The target was a dinitrogenase iron-molybdenum cofactor biosynthesis domain-containing protein from Thermofilum pendens, or possibly just one domain of it. The site spanned helical surface, a short strand and nearby loops, including the tail of the chain. The binder was a nanobody, numbered here sequentially along its chain. All the structures and binding effects described were predicted by computer, and none was measured in a laboratory.

The target sequence: MKVLVPAVRVNDSLLLAPSADVCPLYAVYELEKGGFKLVKVVASRGSGSSALREAVESERPDIVIVPEAAEVRELEMLGVGVCRSRELEVEKALRELGGTPP

The starting nanobody: QVQLVESGGGLVQAGGSLRLSCAASGRTSSIRRVGWFRQAPGKERDIVAAITASDGSTYYADSVKGRFTISRDNAKNTVYLQMNSLKPEDTAVYYCNANYLGGSGRYLLPSWGQGTQVTVSS

Predicted structure:
Amino acid sequence: MKVLVPAVRVNDSLLLAPSADVCPLYAVYELEKGGFKLVKVVASRGSGSSALREAVESERPDIVIVPEAAEVRELEMLGVGVCRSRELEVEKALRELGGTPP
Amino acid sequence: QVQLVESGGGLVQAGGSLRLSCAASGRTSSIRRVGWFRQAPGKERDIVAAITASDGSTYYADSVKGRFTISRDNAKNTVYLQMNSLKPEDTAVYYCNANYLGGSGRYLLPSWGQGTQVTVSS
Repeated sequence: MKVLVPAVRVNDSLLLAPSADVCPLYAVYELEKGGFKLVKVVASRGSGSSALREAVESERPDIVIVPEAAEVRELEMLGVGVCRSRELEVEKALRELGGTPP
Repeated sequence: QVQLVESGGGLVQAGGSLRLSCAASGRTSSIRRVGWFRQAPGKERDIVAAITASDGSTYYADSVKGRFTISRDNAKNTVYLQMNSLKPEDTAVYYCNANYLGGSGRYLLPSWGQGTQVTVSS
């Protein structure tokens, strides 16, 4: 299962970005039974509301993890799954998602 | 879990009409949105139209506005795409997609049909 996460790098950790569109990078993970694996990190290329759409179209994830308050209307139109998370750390959000796979 | 089956594709002359159907089964009450997407040979899959479960709000790609109409029949758990004034550039495999709620409402998960071919001849 391929997961896209809007992220901010802080030291050697990835934190969930507060906005899915206004973020410096997107992290791509492969989620398997019992774990997850960082596949790559890509720089955000869009300006404003197009960044998430471009990342989804380029990476073709099964699910995007977003902060709980994120606007998700555009994601719903893209046909991608959405997981809302209150976690600050990307890896905690991935562990939360791994507990309820599709 | 939600399963989708498309039907109604075929060969039609330019200017003609087709109606596609998308029958949903499984946990259909959890569906939040049904959409139609299309993929022409050598191209990416693009959204065509969508309808929300909550209030029936619709979306149409600019290339199909005024020609295509999405509608639903909740009693049959079926969503339709009425395609009028068809053009050769509408030729594609058409896919039905649903986003449905999983978990305790924190997950919006996708489901896809297998696709139905639409071919528009000039």

The starting design had no reliable position on the target. Swaps always refer to the nanobody, and each round was built on, and compared with, the best design so far.

Round one, N99L in CDR3, was predicted to strengthen binding. The nanobody now settled into a definite position, with leucine resting against the target's E76 and G79. Glycine leaves the backbone exposed, and a nonpolar side chain probably covered that spot better than asparagine could. L99 was kept.

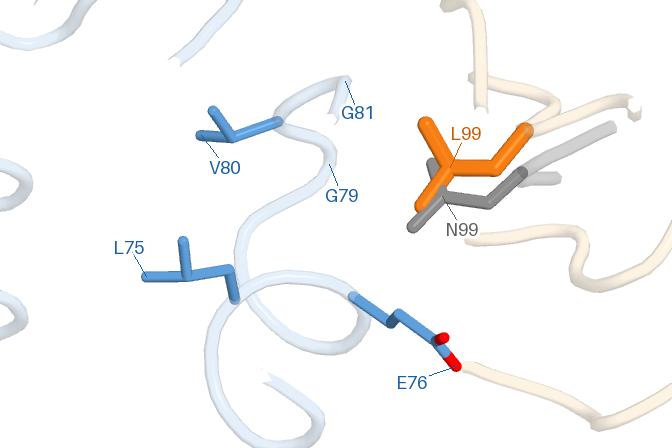
N99L beside the target's E76 and G79, with the old side chain in gray, the new one in orange and target residues in blue. Dashes in these pictures mark polar contacts in a single prediction; the text follows the consensus of the predictions, so the two can differ.

Round two combined N97S and L108M in CDR3, and was expected to hurt badly. N97 had hydrogen-bonded to the backbone of the target's G79, while L108 had lain against E76 and made a backbone-to-backbone bond with V82. The variant had no dependable binding mode. Serine may have been too short to reach G79, though either swap could have been responsible.

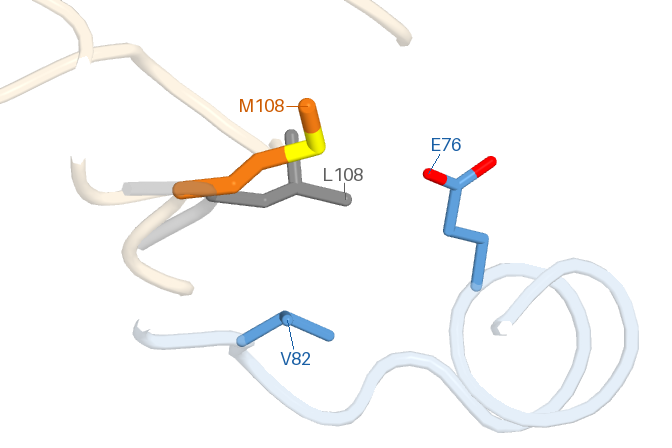
L108M near the target's E76 and V82.

In round three, R33K in CDR1 and L109D in CDR3 were predicted to weaken binding sharply. R33 had leaned on the target's E76 and M77, hydrogen-bonding to the E76 backbone, and L109 had grazed I63. The model could no longer place the nanobody with confidence. Lysine preserved the positive charge, whereas aspartate introduced a charge by a nonpolar surface, a possible cause that was not isolated.

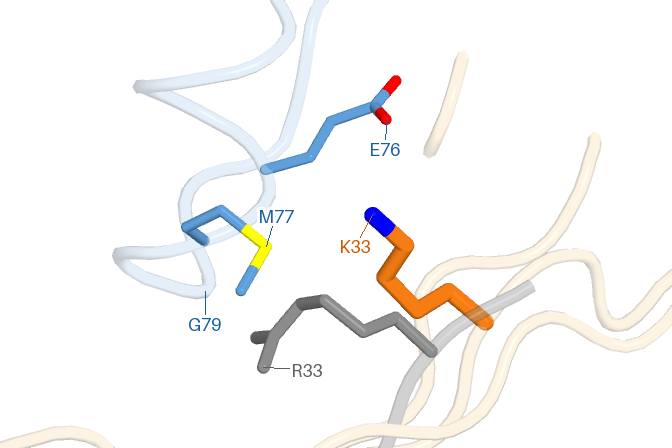
R33K with the target's E76, M77 and G79.

Round four paired L99N with L108D, and a large loss of binding was predicted. Both leucines had touched the target's E76, and without them the complex became uncertain again. The pair undid the first gain and also risked setting one carboxylate against another.

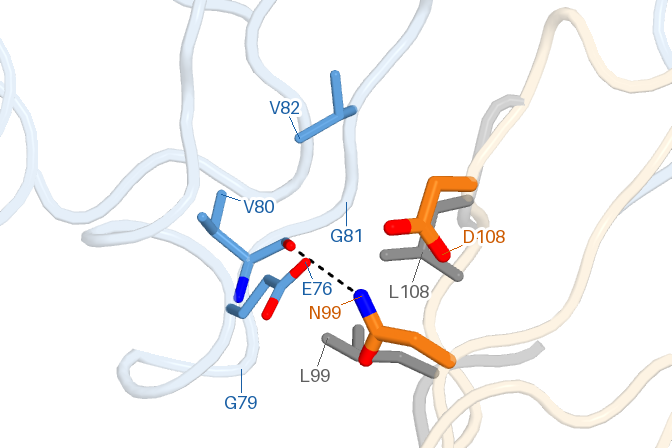
L99N and L108D by the target's E76, G79 and V82.

R106E and P110M, both in CDR3, made up round five and were expected to hurt greatly. R106 had formed a salt bridge with the target's E68 and a backbone bond with R84, while sitting close to the like-charged R86. P110 had nestled against I63 and G81. No convincing arrangement remained, perhaps because glutamate repelled E68 or because methionine needed more room.

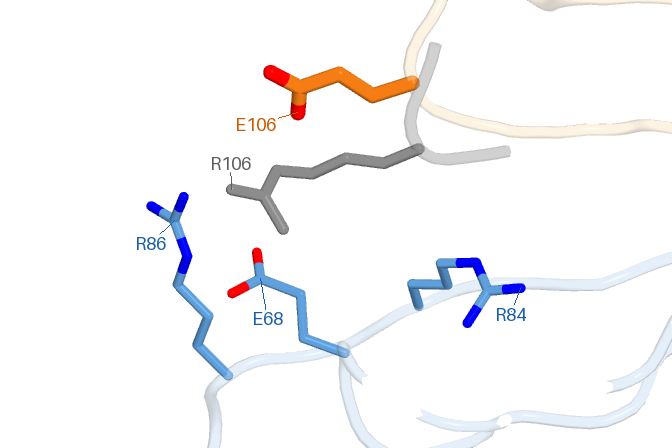
R106E, overlaid on the earlier design's pose, with the target's E68, R84 and R86.

Round six tried N97T with P110T, which was predicted to weaken binding severely. The nanobody again lacked a trustworthy position. Threonine branches close to the backbone, and may have been a poor substitute for asparagine at the target's G79, for proline at I63 and G81, or for both.

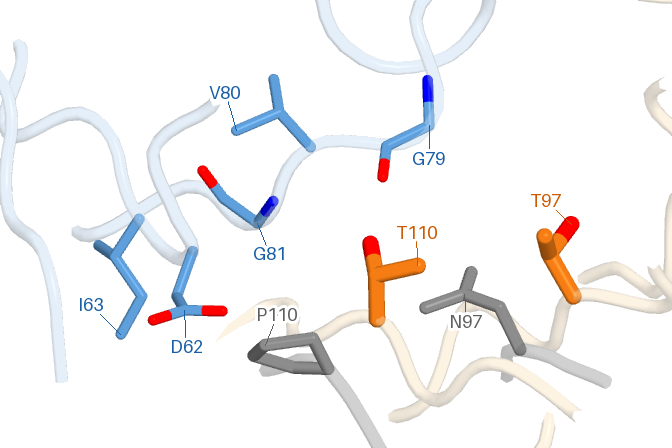
N97T and P110T near the target's I63, G79 and G81.

For round seven, L108F and P110N, the prediction was much weaker binding. A bulky ring replaced the leucine at the target's E76, and a polar amide replaced the proline at I63 and G81. With no settled complex to inspect, the two effects could not be separated.

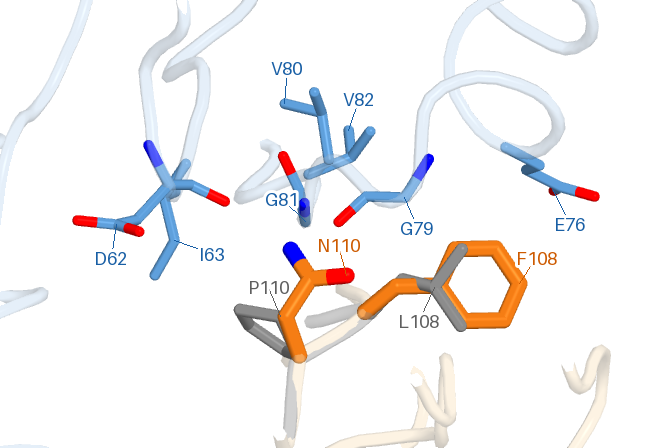
L108F and P110N, superimposed on the earlier design's pose, with the target's I63, E76, G81 and V82.

Round eight brought R33Y and L108V, also expected to hurt substantially. Both original residues had contacted the target's E76, and the variant found no firm placement. Removing a positive charge beside that glutamate was one plausible cause. None of these variants was kept, so the best design so far still carried only N99L.

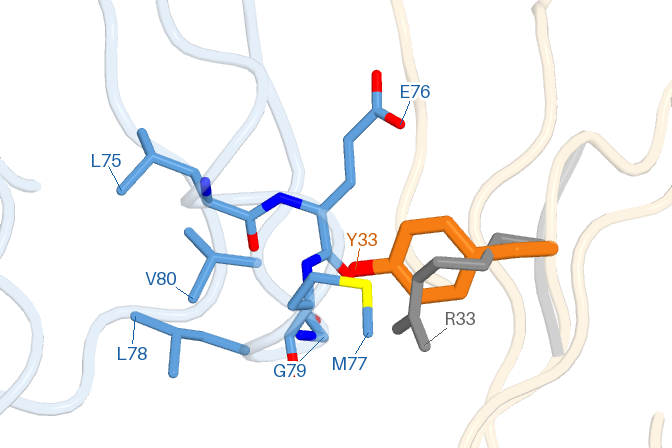
R33Y, laid over the earlier design's pose, by the target's E76 and M77.

In round nine, R106L and L108Q were predicted to leave binding about the same. L106 gave up the salt bridge to the target's E68 but escaped the positive charge of R86, and Q108 hydrogen-bonded to E76. Both backbone bonds, to R84 and V82, survived. That suggested these positions could accept quite different side chains while the main chain stayed paired. The swaps were not adopted.

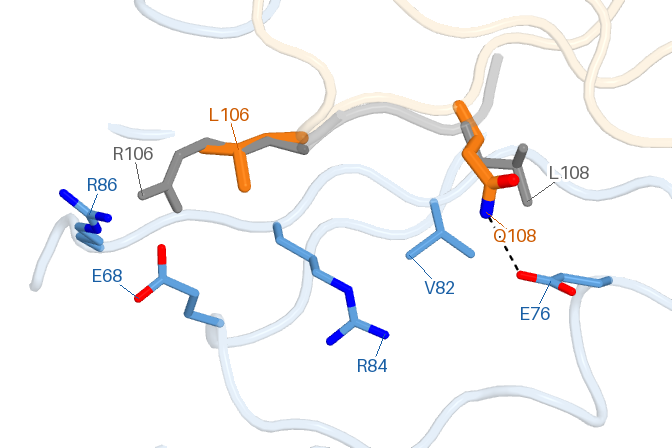
R106L and L108Q with the target's E68, E76, V82, R84 and R86.

Round ten, Y107A with P110S in CDR3, was expected to help. Alanine kept tyrosine's contact with the target's C83 but lost its packing and hydrogen bond with T100. Serine traded proline's contacts at I63 and G81 for a hydrogen bond to the G79 backbone and contact with V80.

The nanobody's R106 changed partners too, meeting E96 while losing its E68 salt bridge, its R84 backbone bond and its closeness to R86. The gain may have come from the new bond at G79 or from this wider rearrangement. Both swaps were carried forward.

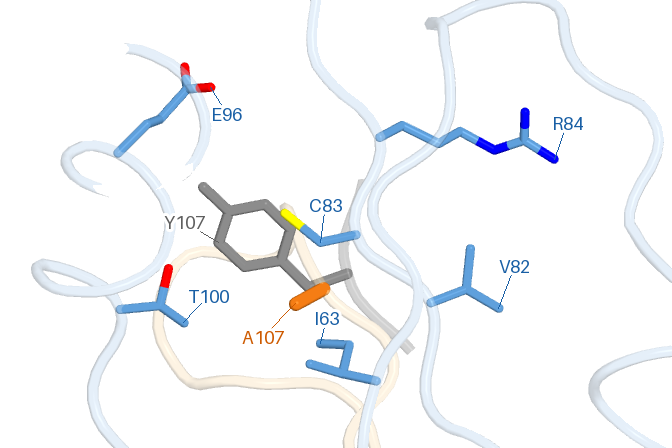
Y107A near the target's C83, E96 and T100.

N97Y, alone in round eleven, was predicted to weaken binding drastically. Asparagine had still been touching and hydrogen-bonding to the target's G79, and with tyrosine there was no reliable complex. The ring was probably too large to make that close approach to the backbone.

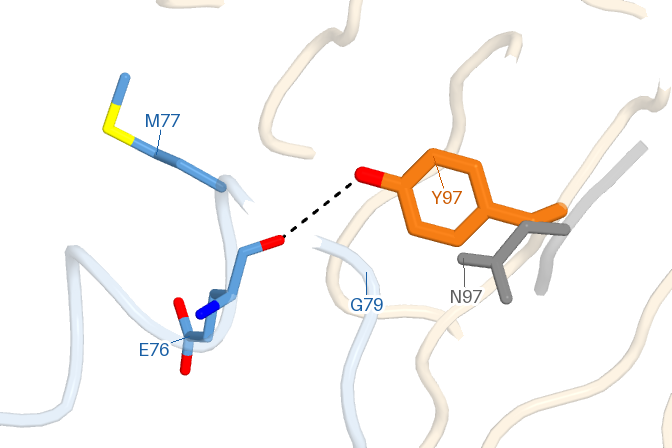
N97Y beside the target's E76, M77 and G79.

Round twelve made the single swap R33L, and it was expected to hurt a great deal. By then R33 only brushed the target's E76 and M77, yet replacing it left the nanobody's position unresolved. Such light contact hardly explained the loss, although attraction between the positive charge and E76 may have mattered.

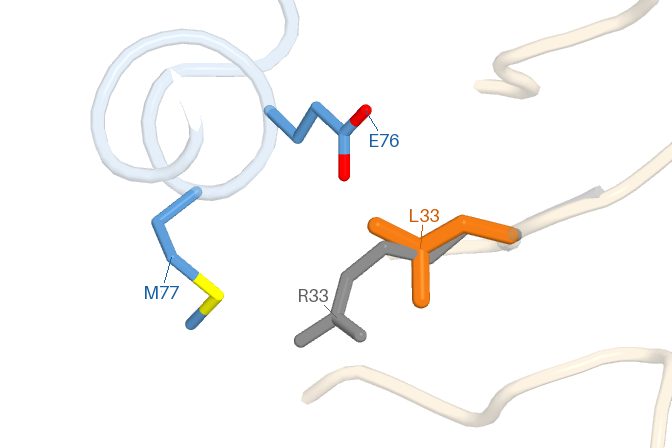
R33L, overlaid on the earlier design's pose, with the target's E76 and M77.

With L108E and S110T in round thirteen, predicted binding weakened markedly. E108 kept the backbone bond to the target's V82 but put a negative charge next to E76. T110 lost serine's hydrogen bond and only skimmed D62, G79 and G81. The nanobody's N97 and L99 also stopped packing against G79, so repulsion and a poorer fit may both have contributed.

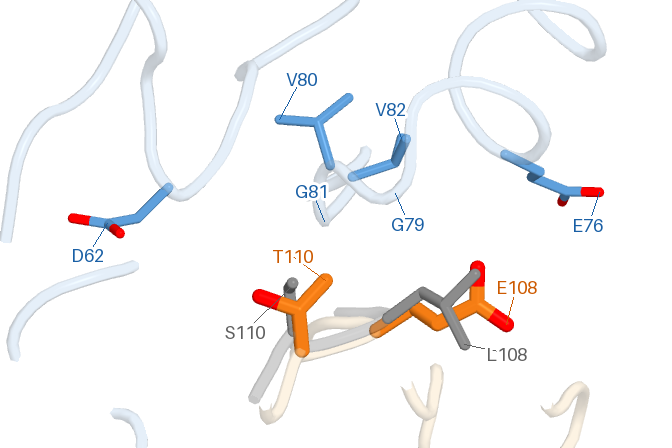
L108E and S110T among the target's D62, E76, G79 and V82.

Round fourteen, N97V, was predicted to weaken binding heavily. Valine had no side-chain donor to offer the target's G79, and the complex could not be placed with any certainty. Together with the serine, threonine and tyrosine variants, this suggested that the position needed both asparagine's hydrogen bonding and its particular size.

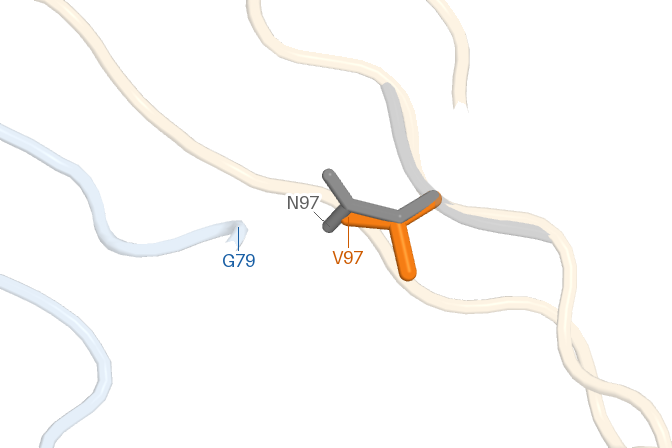
N97V, superimposed on the earlier design's pose, next to the target's G79.

In round fifteen, R33K and L108T were predicted to strengthen binding. Where arginine had made only glancing contact, lysine formed a salt bridge with the target's E76. Threonine gave up leucine's contact with E76 while holding the backbone bond to V82, and may have left the glutamate more accessible. Both were kept. R33K had also appeared in round three, so its effect could have depended on the accompanying swaps.

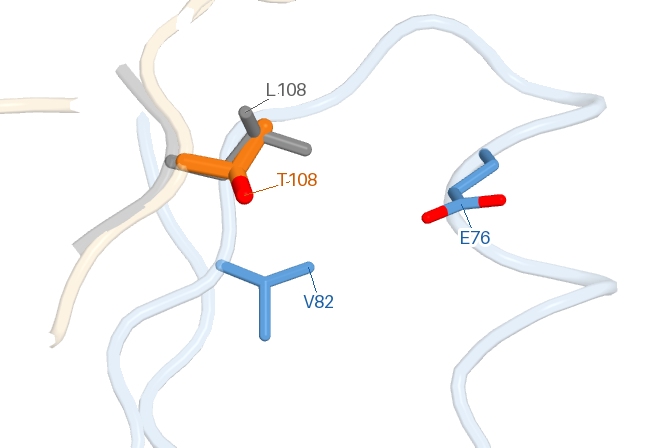
L108T with the target's E76 and V82.

Round sixteen introduced G103R and A107M in CDR3, a pair expected to help. Glycine had made no lasting contact, whereas R103 lay against the target's P102 and hydrogen-bonded to its backbone, partly through its own main chain. Methionine extended alanine's contact with C83 to T100 and P102. The longer side chains appeared to draw the target's tail into the interface, and they were carried forward together.

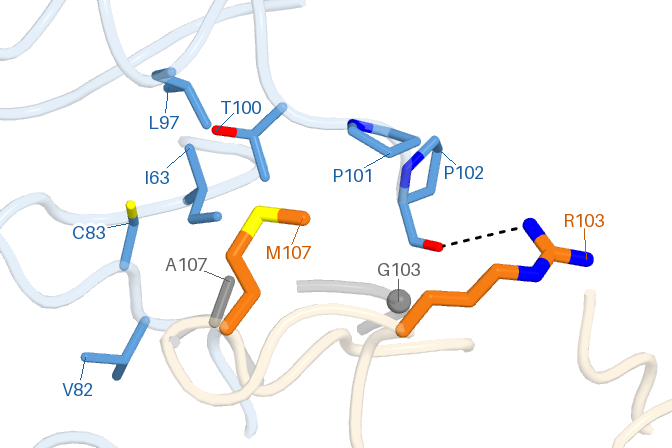
G103R and A107M by the target's C83, T100 and P102.

Round seventeen, R27L in CDR1 with L109V in CDR3, was expected to hurt considerably. R27 had just reached the target's P102 and L109 had packed against it, but neither replacement kept steady contact. The nanobody gained a salt bridge from its E44 to the target's R53, and contact from its M107 to I63, yet these did not compensate. A looser hold on the tail was a plausible explanation.

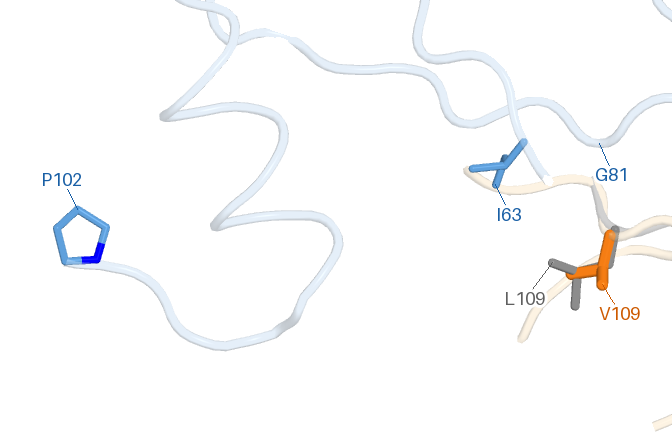
L109V near the target's I63, G81 and P102.

The best design overall was the one from round sixteen, carrying R33K, N99L, G103R, Y107M, L108T and P110S relative to the start. It had a confidently modelled interface and was predicted to bind far better than the starting nanobody.

Its sequence: QVQLVESGGGLVQAGGSLRLSCAASGRTSSIRKVGWFRQAPGKERDIVAAITASDGSTYYADSVKGRFTISRDNAKNTVYLQMNSLKPEDTAVYYCNALYLGRSGRMTLSSWGQGTQVTVSS

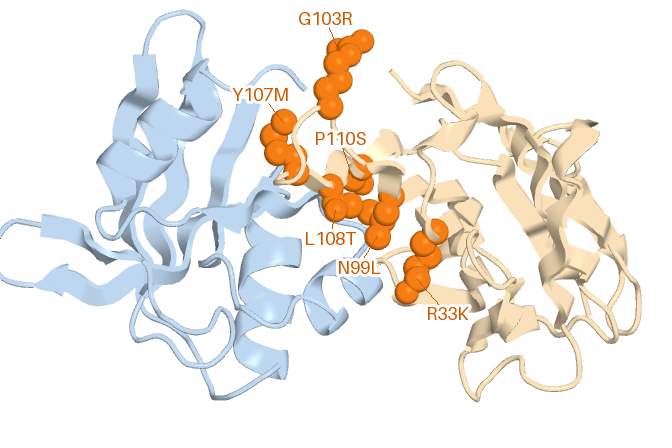
The whole final complex, with the target in pale blue, the nanobody in pale orange and side chains that differ from the start as orange spheres.

The predictions favored a close fit around the target's G79, with the nanobody's N97 and S110 hydrogen-bonding to its backbone and L99 and W112 covering it. They favored positive side chains facing E76, supplied by R32 and K33, and nonpolar or aromatic cover for the target's M77 and L78, supplied by F37, I47 and Y59.

Along the target's strand, the preferred design paired the backbones of its T108 and R106 with V82 and R84, and R106 also formed a salt bridge with E96. The target's C83 and its tail at T100 and P102 suited long side chains with nonpolar surface, provided between them by the nanobody's M107, L109 and R103.

The predictions argued most clearly against replacing the nanobody's N97 or losing the positive charge at its position 33. On the less direct evidence of paired swaps, they also disfavored an acid at 108 beside the target's E76, anything bulkier than serine or proline at 110, and a shorter or acidic residue in place of L109.